Shaping a nanobody against a molybdopterin dinucleotide-binding domain

The surface this nanobody covers is a patch of exposed leucines flanked by charged loops. It belongs to a molybdopterin dinucleotide-binding domain-containing protein from Gemmatimonadaceae. Every structure and outcome here is computed, and nothing has been measured.

Target sequence: MSPLYKRPQSARPMRVAHFQATRLSDPERGPQVRINADEAKQRMLEDGELVIVEGPRRQQLATLLIDDTLKRGDVAVRDVAGVAPSEIVYILKPDLDAPPEVGRFV

Starting nanobody: DVQLVESGGGLVQPGGSLRLSCAASESIVSINTMAWYRQGPGEQRELVAVILRSGNTLYADSVKGRFTISRDNAKNMVYLLMSNLRPEDTAVYYCNRGRRKPWGQGTQVTVSS

Modelled complex:
């Protein structure tokens, strides 16, 4: 099965440092990743952006939040399936390789 | 910034279908990520479906195989076709550019016998 996004060879790995579940006090539920600002900048990712999380077994979309309490190389995950503490993941910008097709989708 | 207005919600029986629409105030052709979210009664908002500029789609596990997101860049529209609706799909549905403020008013979908 082809992945949603083909990972570039230059992609830089990150380590799952924290694993959380959505709390009732959170404004949104579901998959979230947090990384520090330097890691987001290196990947041209913005706070609040939907990103691809590629783990050992699958890719999943998650909301990115910037959290400067985290060390470089670390990612905190919330409700991301198929990953475990200390596993290596990639945080990727969604694929933009095709120009938009005018008037034709689905 | 682009304003997004949701419509097409309503009351439907379990097993029924609805198509939600999201009208954009400007061209969406360059917008990479368009998404539908929902917030059920007493629940937190959650991502439902995503369509990328490339045409690739992703779905929450709870709706996979039942919902279809699509985009029509010429009409500046994004759609969510919902089939085989269940009571747990009852929610206000929001269209957004990937969790970016502001959120619209949404459109209410109620699935009840």
């Amino acid at each position: 099965m082809s992945p949603l996004y083909k990972r570039p060879q230059s992609a830089r790995p990150m380590r799952v440092a924290h694993f959380q579940a959505t709390r009732l006090s959170d404004p949104e539920r579901g998959p979230q990743v947090r990384i520090n600002a330097d890691e987001a900048k290196q990947r041209m990712l913005e706070d609040g952006e939907l990103v691809i999380v590629e783990g050992p077994r699958r890719q999943q979309l998650a909301t990115l939040l910037i959290d400067d309490t985290l060390k470089r190389g670390d990612v905190a995950v919330r409700d991301v399936a198929g990953v475990a503490p200390s596993e290596i993941v990639y945080i990727l910008k969604p694929d933009l390789d095709a120009p938009p097709e005018v008037g034709r989708f689905v | 910034d682009v304003q997004l207005v949701e419509s097409g919600g309503g009351l439907v029986q379990p097993g029924g279908s609805l198509r939600l629409s999201c009208a954009a105030s400007e061209s969406i052709v360059s917008i990479n990520t368009m998404a539908w979210y929902r917030q059920g009664p007493g629940e937190q908002r959650e991502l439902v479906a995503v369509i990328l500029r490339s045409g690739n789609t992703l779905y929450a596990d709870s709706v996979k195989g039942r919902f279809t997101i699509s985009r029509d860049n010429a009409k500046n529209m994004v759609y969510l076709l919902m089939s085989n609706l269940r009571p747990e799909d009852t929610a206000v549905y929001y269209c957004n550019r990937g969790r970016r403020k502001p959120w619209g008013q949404g459109t209410q979908v109620t699935v009840s016998s």

Numbering is sequential along each chain, with no antibody scheme applied. At the start, binder framework residues E43, Q44, R45 and E46 hold the target loop from R23 to R29 through hydrogen bonds and salt bridges. Binder T33 and L47 rest on target L50, and binder V50 and L58 on target L61. Each step mutates the binder and is compared with the reference, the best design so far, initially the starting nanobody.

R53T+S54K is predicted to be about neutral for binding. In CDR2, R53 only grazes target L96, and T53 has no steady contact. K54 trades serine's faint touch on target D95 for a salt bridge with target D97, while binder T33 leaves target L50. Gain and loss may cancel, and the reference stays.

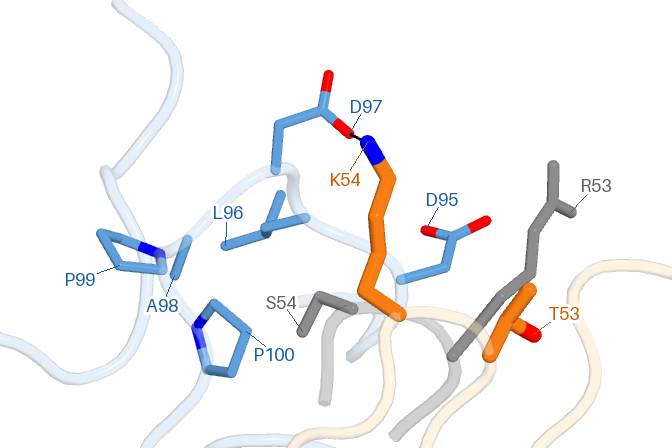
R53T+S54K beside target D95, L96 and D97, with old side chains gray, new ones orange and target residues blue. The close-ups each come from a single predicted structure, whose polar contacts are dashed; the description keeps to bonds found in a majority of the models.

For N32F+L58E, the predicted effect on binding is favorable. In CDR1, F32 loses asparagine's packing on target L96. In CDR2, E58 keeps target L61 but gives up target L4, which binder L52 picks up. The pose shifts: binder T33 slips off target L50, while binder R45 gains a backbone hydrogen bond with target P27 and packs on target E28. Neither new side chain adds a contact, so the benefit may lie in this reseating. The variant becomes the reference.

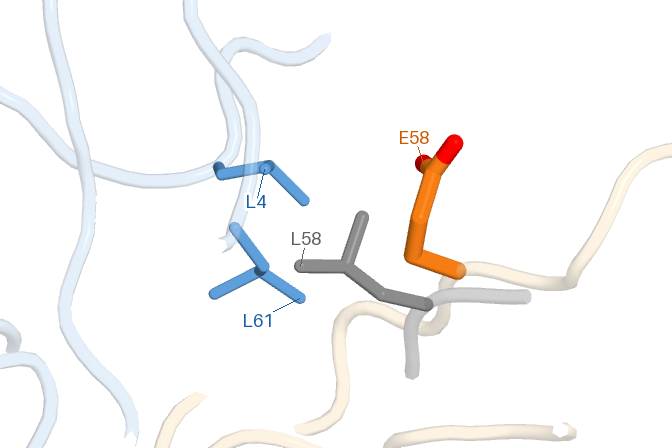
L58E with target L4 and L61.

T33R+L52V renders the binder far less potent in the prediction. In the reference, T33 of CDR1 hydrogen-bonds to target D95 and L52 of CDR2 lies against target L4. The variant has no reliable pose. Arginine could in principle pair with the aspartate, but it may be too long here, and valine shortens a hydrophobic contact. Both are discarded.

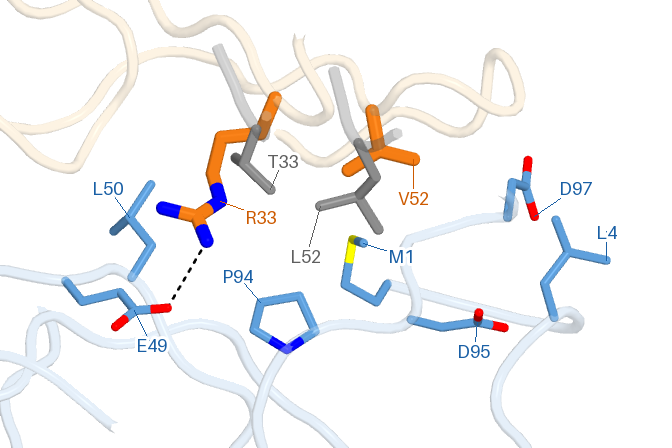
T33R+L52V near target L4, L50, P94 and D95.

F32Y+R99S is predicted to be strongly stabilizing for binding. Where F32 had no steady partner, Y32 brushes target D95, G103 and F105. In CDR3, R99 formed a salt bridge with target E28 and leaned on target T63. In a shifted pose, S99 hydrogen-bonds to E28 and pairs its backbone with target G48. A small polar residue plausibly lets the main chains approach, though the tyrosine may share the credit. Both mutations enter the reference.

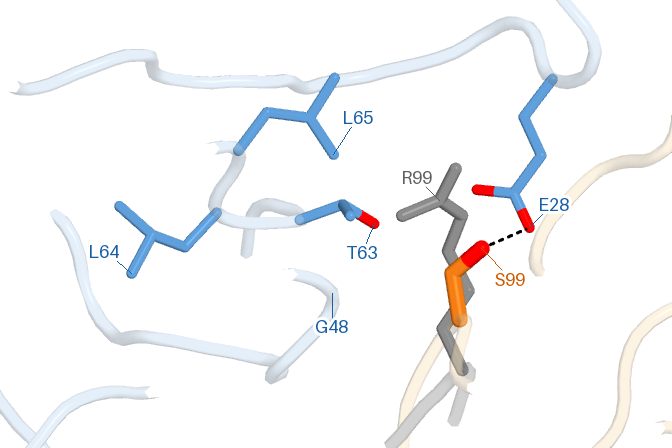
R99S with target E28, G48 and T63.

The computed effect of T33E+R53L is strongly unfavorable. T33 had hydrogen-bonded to target D95, and R53 had skimmed target D95, D97 and A98. No dependable pose remains. The pair adds negative charge and removes positive charge beside an acidic loop, so repulsion is a reasonable suspect. The reference stands.

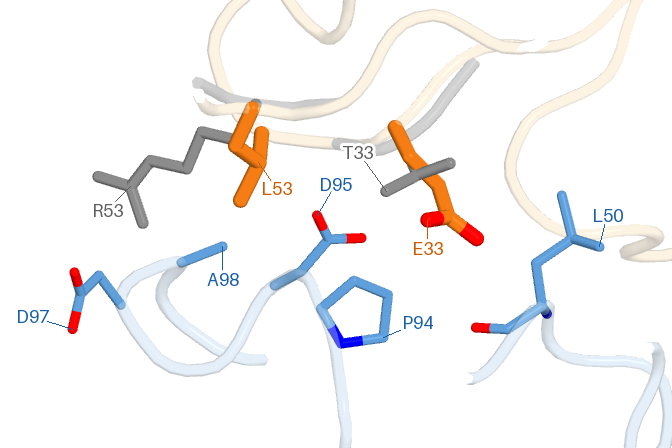
T33E+R53L laid onto the earlier pose, near target D95, D97 and A98.

I31G+G98W leaves the modelled binder much less potent. G31 in CDR1 loses isoleucine's packing on target A98 and V102. In CDR3, G98 lay lightly against target G48 and L50, whereas W98 presses on target E49, L50 and P94. The pose moves, breaking the hydrogen bonds from binder T33 to target D95 and from binder S99 to target E28. The large ring may gain its contacts by displacing better ones, and the pair is dropped.

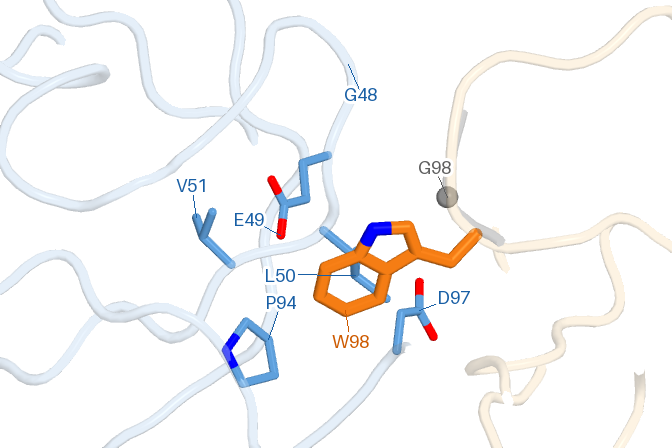
G98W with target G48, E49, L50 and P94.

I28T+S99L is computed to be strongly destabilizing. Binder position 28 has no steady contact with either side chain. L99 keeps the backbone bond to target G48 and lies against target E28 and T63, but it cannot supply serine's hydrogen bond to the carboxylate. The pose shifts, and binder R45 loses its backbone bond with target P27. Neither mutation is kept.

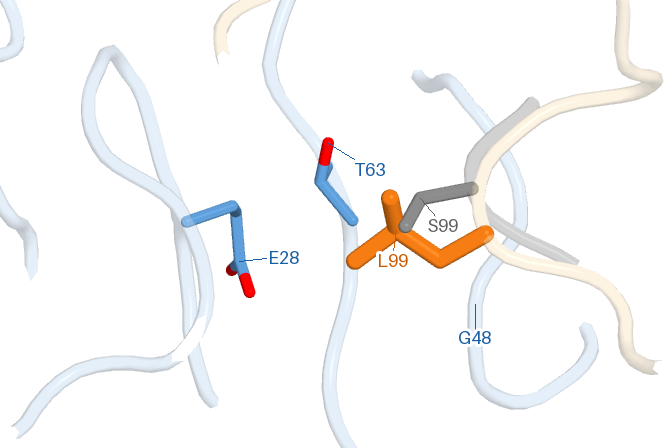
S99L with target E28, G48 and T63.

Y32H+S99L has an unfavorable predicted effect. H32 loses tyrosine's light contacts, and L99 again replaces the hydrogen bond to target E28 with packing. In the shifted pose, binder Q44 gains target L24 and binder S54 bonds to target D95. However, binder R45 loses its salt bridge with target E28, binder T33 its backbone bond to target D95, and binder L47 its hold on target L50. A repeated setback with leucine suggests that serine suits position 99 better, and the reference is unchanged.

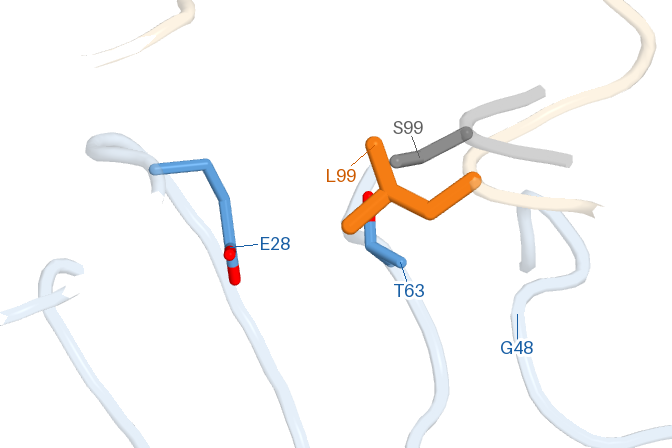
S99L, from the Y32H+S99L variant, beside target E28, G48 and T63.

N56S+K101P makes the binder more potent in the prediction. S56 in CDR2 gives up asparagine's faint contact with target L4, and position 101 in CDR3 has no steady partner before or after. Next door, binder R100 gains a hydrogen bond to the backbone of target D47. Proline restricts backbone rotation and may steady the loop that presents R100, although the two mutations are not separated. This design becomes the reference.

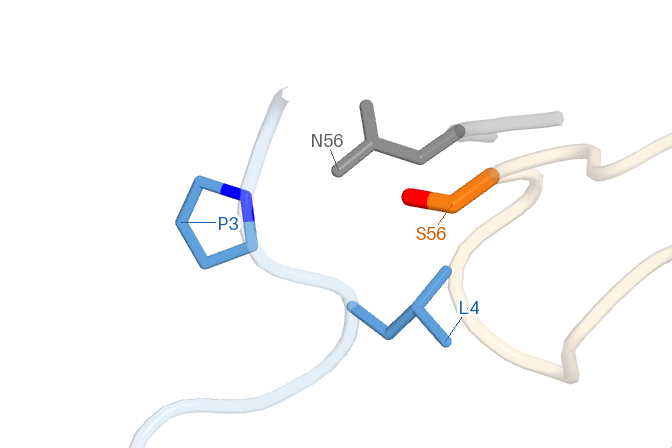
N56S near target P3 and L4.

L52V+S99K is predicted to destabilize binding sharply. V52 settles on target P94, which leucine only grazed. K99 abandons the bonds to target E28 and G48 for a salt bridge with target E46. Binder R100 loses its packing on that glutamate and moves toward target E28 and G48, while binder R53 loses its backbone bond to target D95. The lysine seems to rearrange an already well-placed loop, and the pair is rejected.

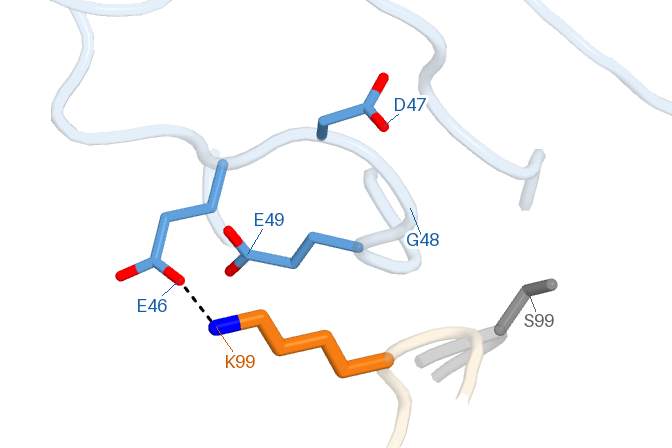
S99K near target E46, D47 and G48, with the old binder laid onto the new pose.

The modelled effect of R53E+E58L is strongly unfavorable. R53 had a backbone hydrogen bond to target D95 and rested on target P100, while E58 lay on target L61. The variant finds no convincing pose. Leucine at 58 was compatible with the starting pose, so charge reversal beside the acidic loop is the likelier cause. The reference stays.

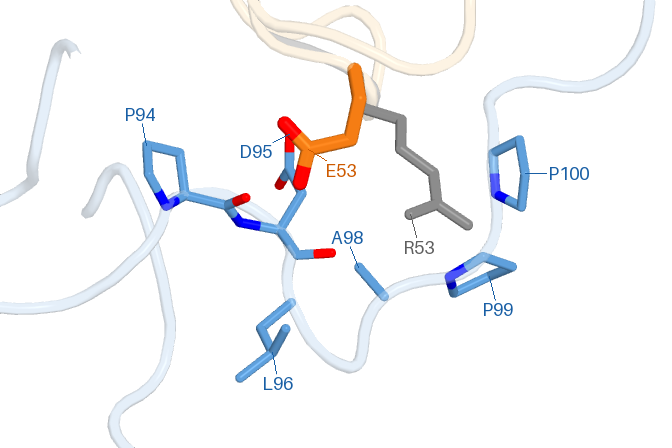
R53E laid onto the earlier pose, near target D95 and P100.

S99H+R100N renders the binder far less potent by prediction, with no reliable pose. S99 had bonded to target E28 and G48, and R100 had formed a salt bridge with target E46 and a hydrogen bond to target D47. Histidine is bulkier than serine, and asparagine lacks arginine's charge and reach, so both CDR3 anchors are probably disturbed. Neither is retained.

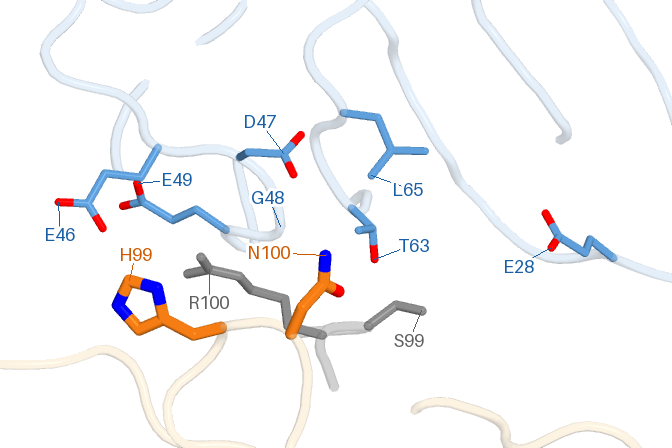
S99H+R100N with target E28, E46, D47 and G48.

I31K+R53K is computed to be highly destabilizing. I31 has no steady contact in this reference, whereas R53 engages target D95 and P100. The variant has no trustworthy pose, though lysine preserves the charge at 53. The contacts do not explain so large a loss, and the pair is set aside.

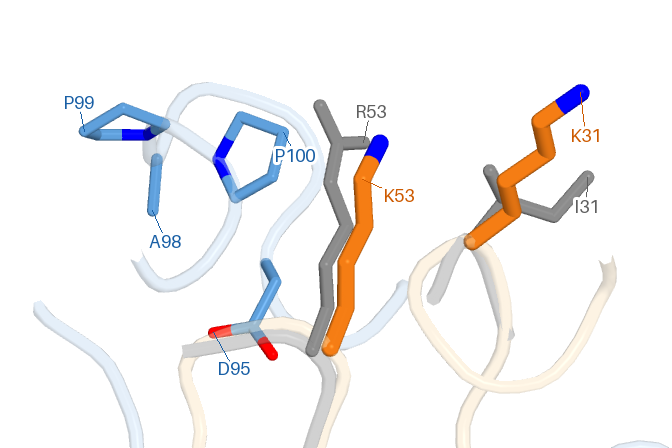
R53K laid onto the earlier pose, beside target D95, A98 and P100.

For E58M+S99W, the predicted effect is strongly unfavorable. M58 adds target L4 to the existing contact with target L61. W99 keeps the backbone bond to target G48 but replaces serine's hydrogen bond with packing on target P27 and E28. The pose shifts, and binder Q44 and R45 both lose their packing on target E28, R45 its salt bridge too. The ring appears to compete with the framework for this loop. The reference holds.

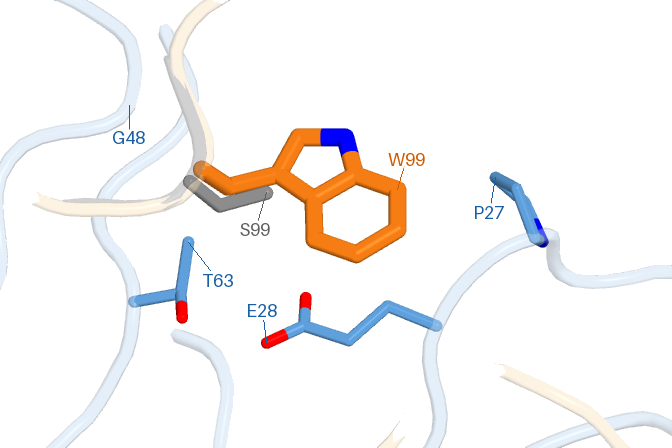
S99W with target P27, E28 and G48.

T33I+R53K makes the modelled binder much less potent. T33 had rested on target L50, and R53 on target P100, and no credible pose survives. Isoleucine might seem suited to a leucine neighbor, but it adds bulk and removes a hydroxyl. Lysine at 53 is also suspect, and both are discarded.

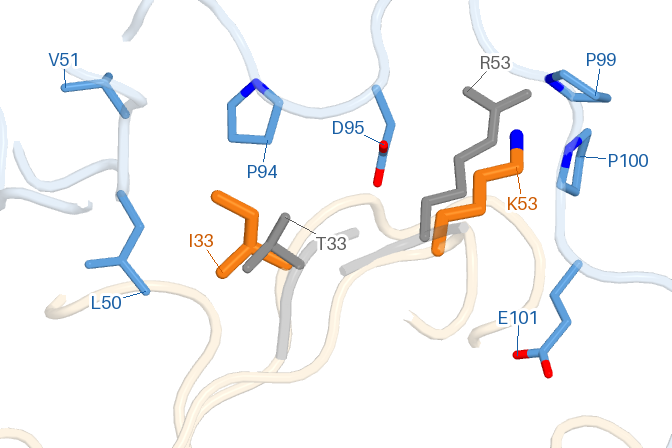
T33I+R53K laid onto the earlier pose, near target L50, D95 and P100.

L52R+R53V is predicted to be destabilizing. R52 packs against target P94 and D95, which leucine only skimmed, but forms no salt bridge. V53 keeps the backbone bond to target D95 and loses target P100, and the pose shifts. Moving the arginine one position along apparently does not replace its role, so the reference remains.

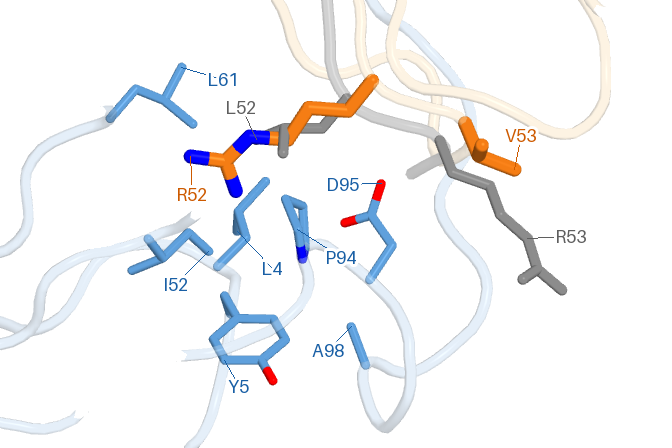
L52R+R53V with target P94, D95 and A98.

The computed effect of R53K+G98H is strongly unfavorable. No dependable pose replaces the contacts of R53 with target D95 and P100, or of G98 with target G48 and L50. Histidine may crowd the space over L50. R53K has now fared badly with three different partners, which hints that arginine's shape matters as well as its charge. The pair is dropped.

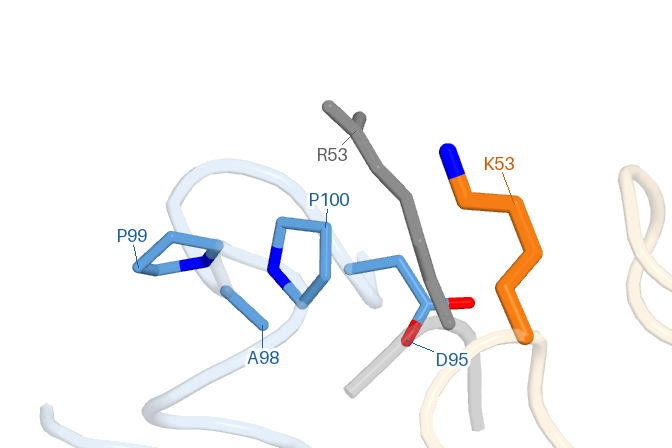
R53K with target D95, A98 and P100.

I51L+G98A renders the binder far less potent in the prediction, again without a reliable pose. I51 in CDR2 had no steady target contact, and G98 sat lightly against target G48 and L50. Even a methyl group may be too much at 98, or glycine's backbone freedom may be needed, though an internal effect of I51L cannot be excluded. The reference is unchanged.

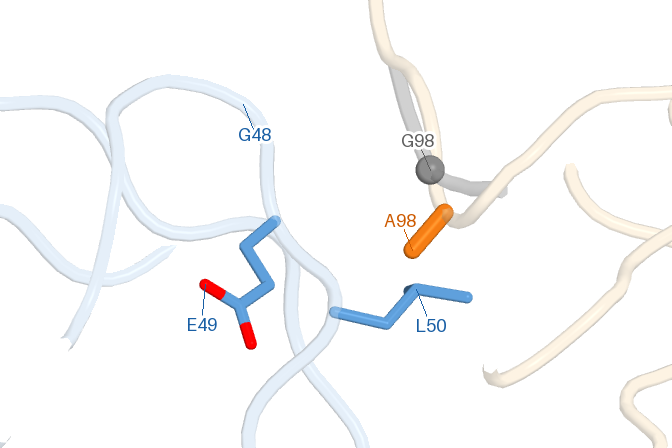
G98A laid onto the earlier pose, beside target G48, E49 and L50.

T33F+R53Y is predicted to be strongly destabilizing. F33 extends threonine's contact with target L50 to target E49 and P94. Y53 lies on target D95 and A98 but loses the backbone hydrogen bond and the packing on target P100. Aromatic bulk beside acidic residues seems a poor exchange for polar contacts, and neither mutation is kept.

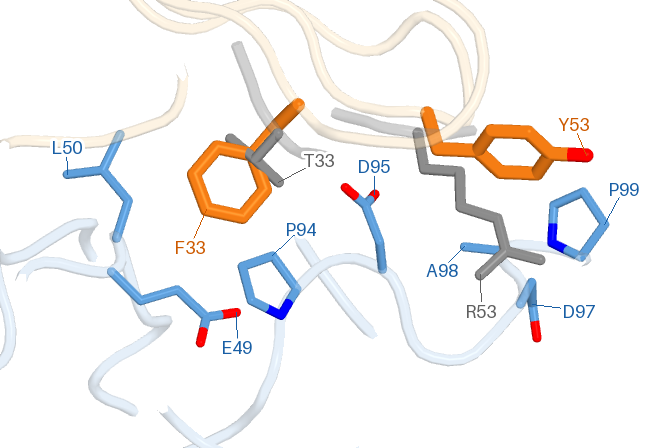
T33F+R53Y with target E49, L50, P94, D95 and A98.

The best design overall is the reference established by N56S+K101P. It differs from the start by N32Y, N56S, L58E, R99S and K101P, is predicted to bind far better, and has a confidently modelled interface.

Final nanobody: DVQLVESGGGLVQPGGSLRLSCAASESIVSIYTMAWYRQGPGEQRELVAVILRSGSTEYADSVKGRFTISRDNAKNMVYLLMSNLRPEDTAVYYCNRGSRPPWGQGTQVTVSS

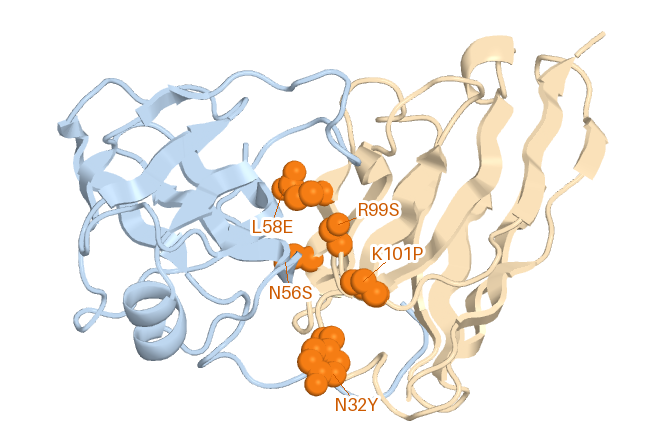
The whole final complex, with the target pale blue, the binder pale orange and the side chains that differ from the start as orange spheres.

The predictions favor a binder that holds this target's hydrophobic patch between well-placed polar contacts. Framework E43, Q44, R45 and E46, never mutated here, grip the loop bearing target E28 and R29 with complementary charges and hydrogen bonds. Binder T33, L47, V50 and E58 cover target L50 and L61. CDR3 does best with glycine at 98, a small hydroxyl side chain at 99 for target E28, and arginine at 100 for target E46 and D47, perhaps steadied by proline at 101. In CDR2, the backbones of R53 and S54 bond to target D95, and arginine is the favored side chain against target P100.

The predictions disfavor larger side chains at binder positions 33, 98 and 99, acidic residues facing target D95, and extra packing gained at the cost of existing hydrogen bonds. Because all mutations came in pairs, each single-position preference remains an inference.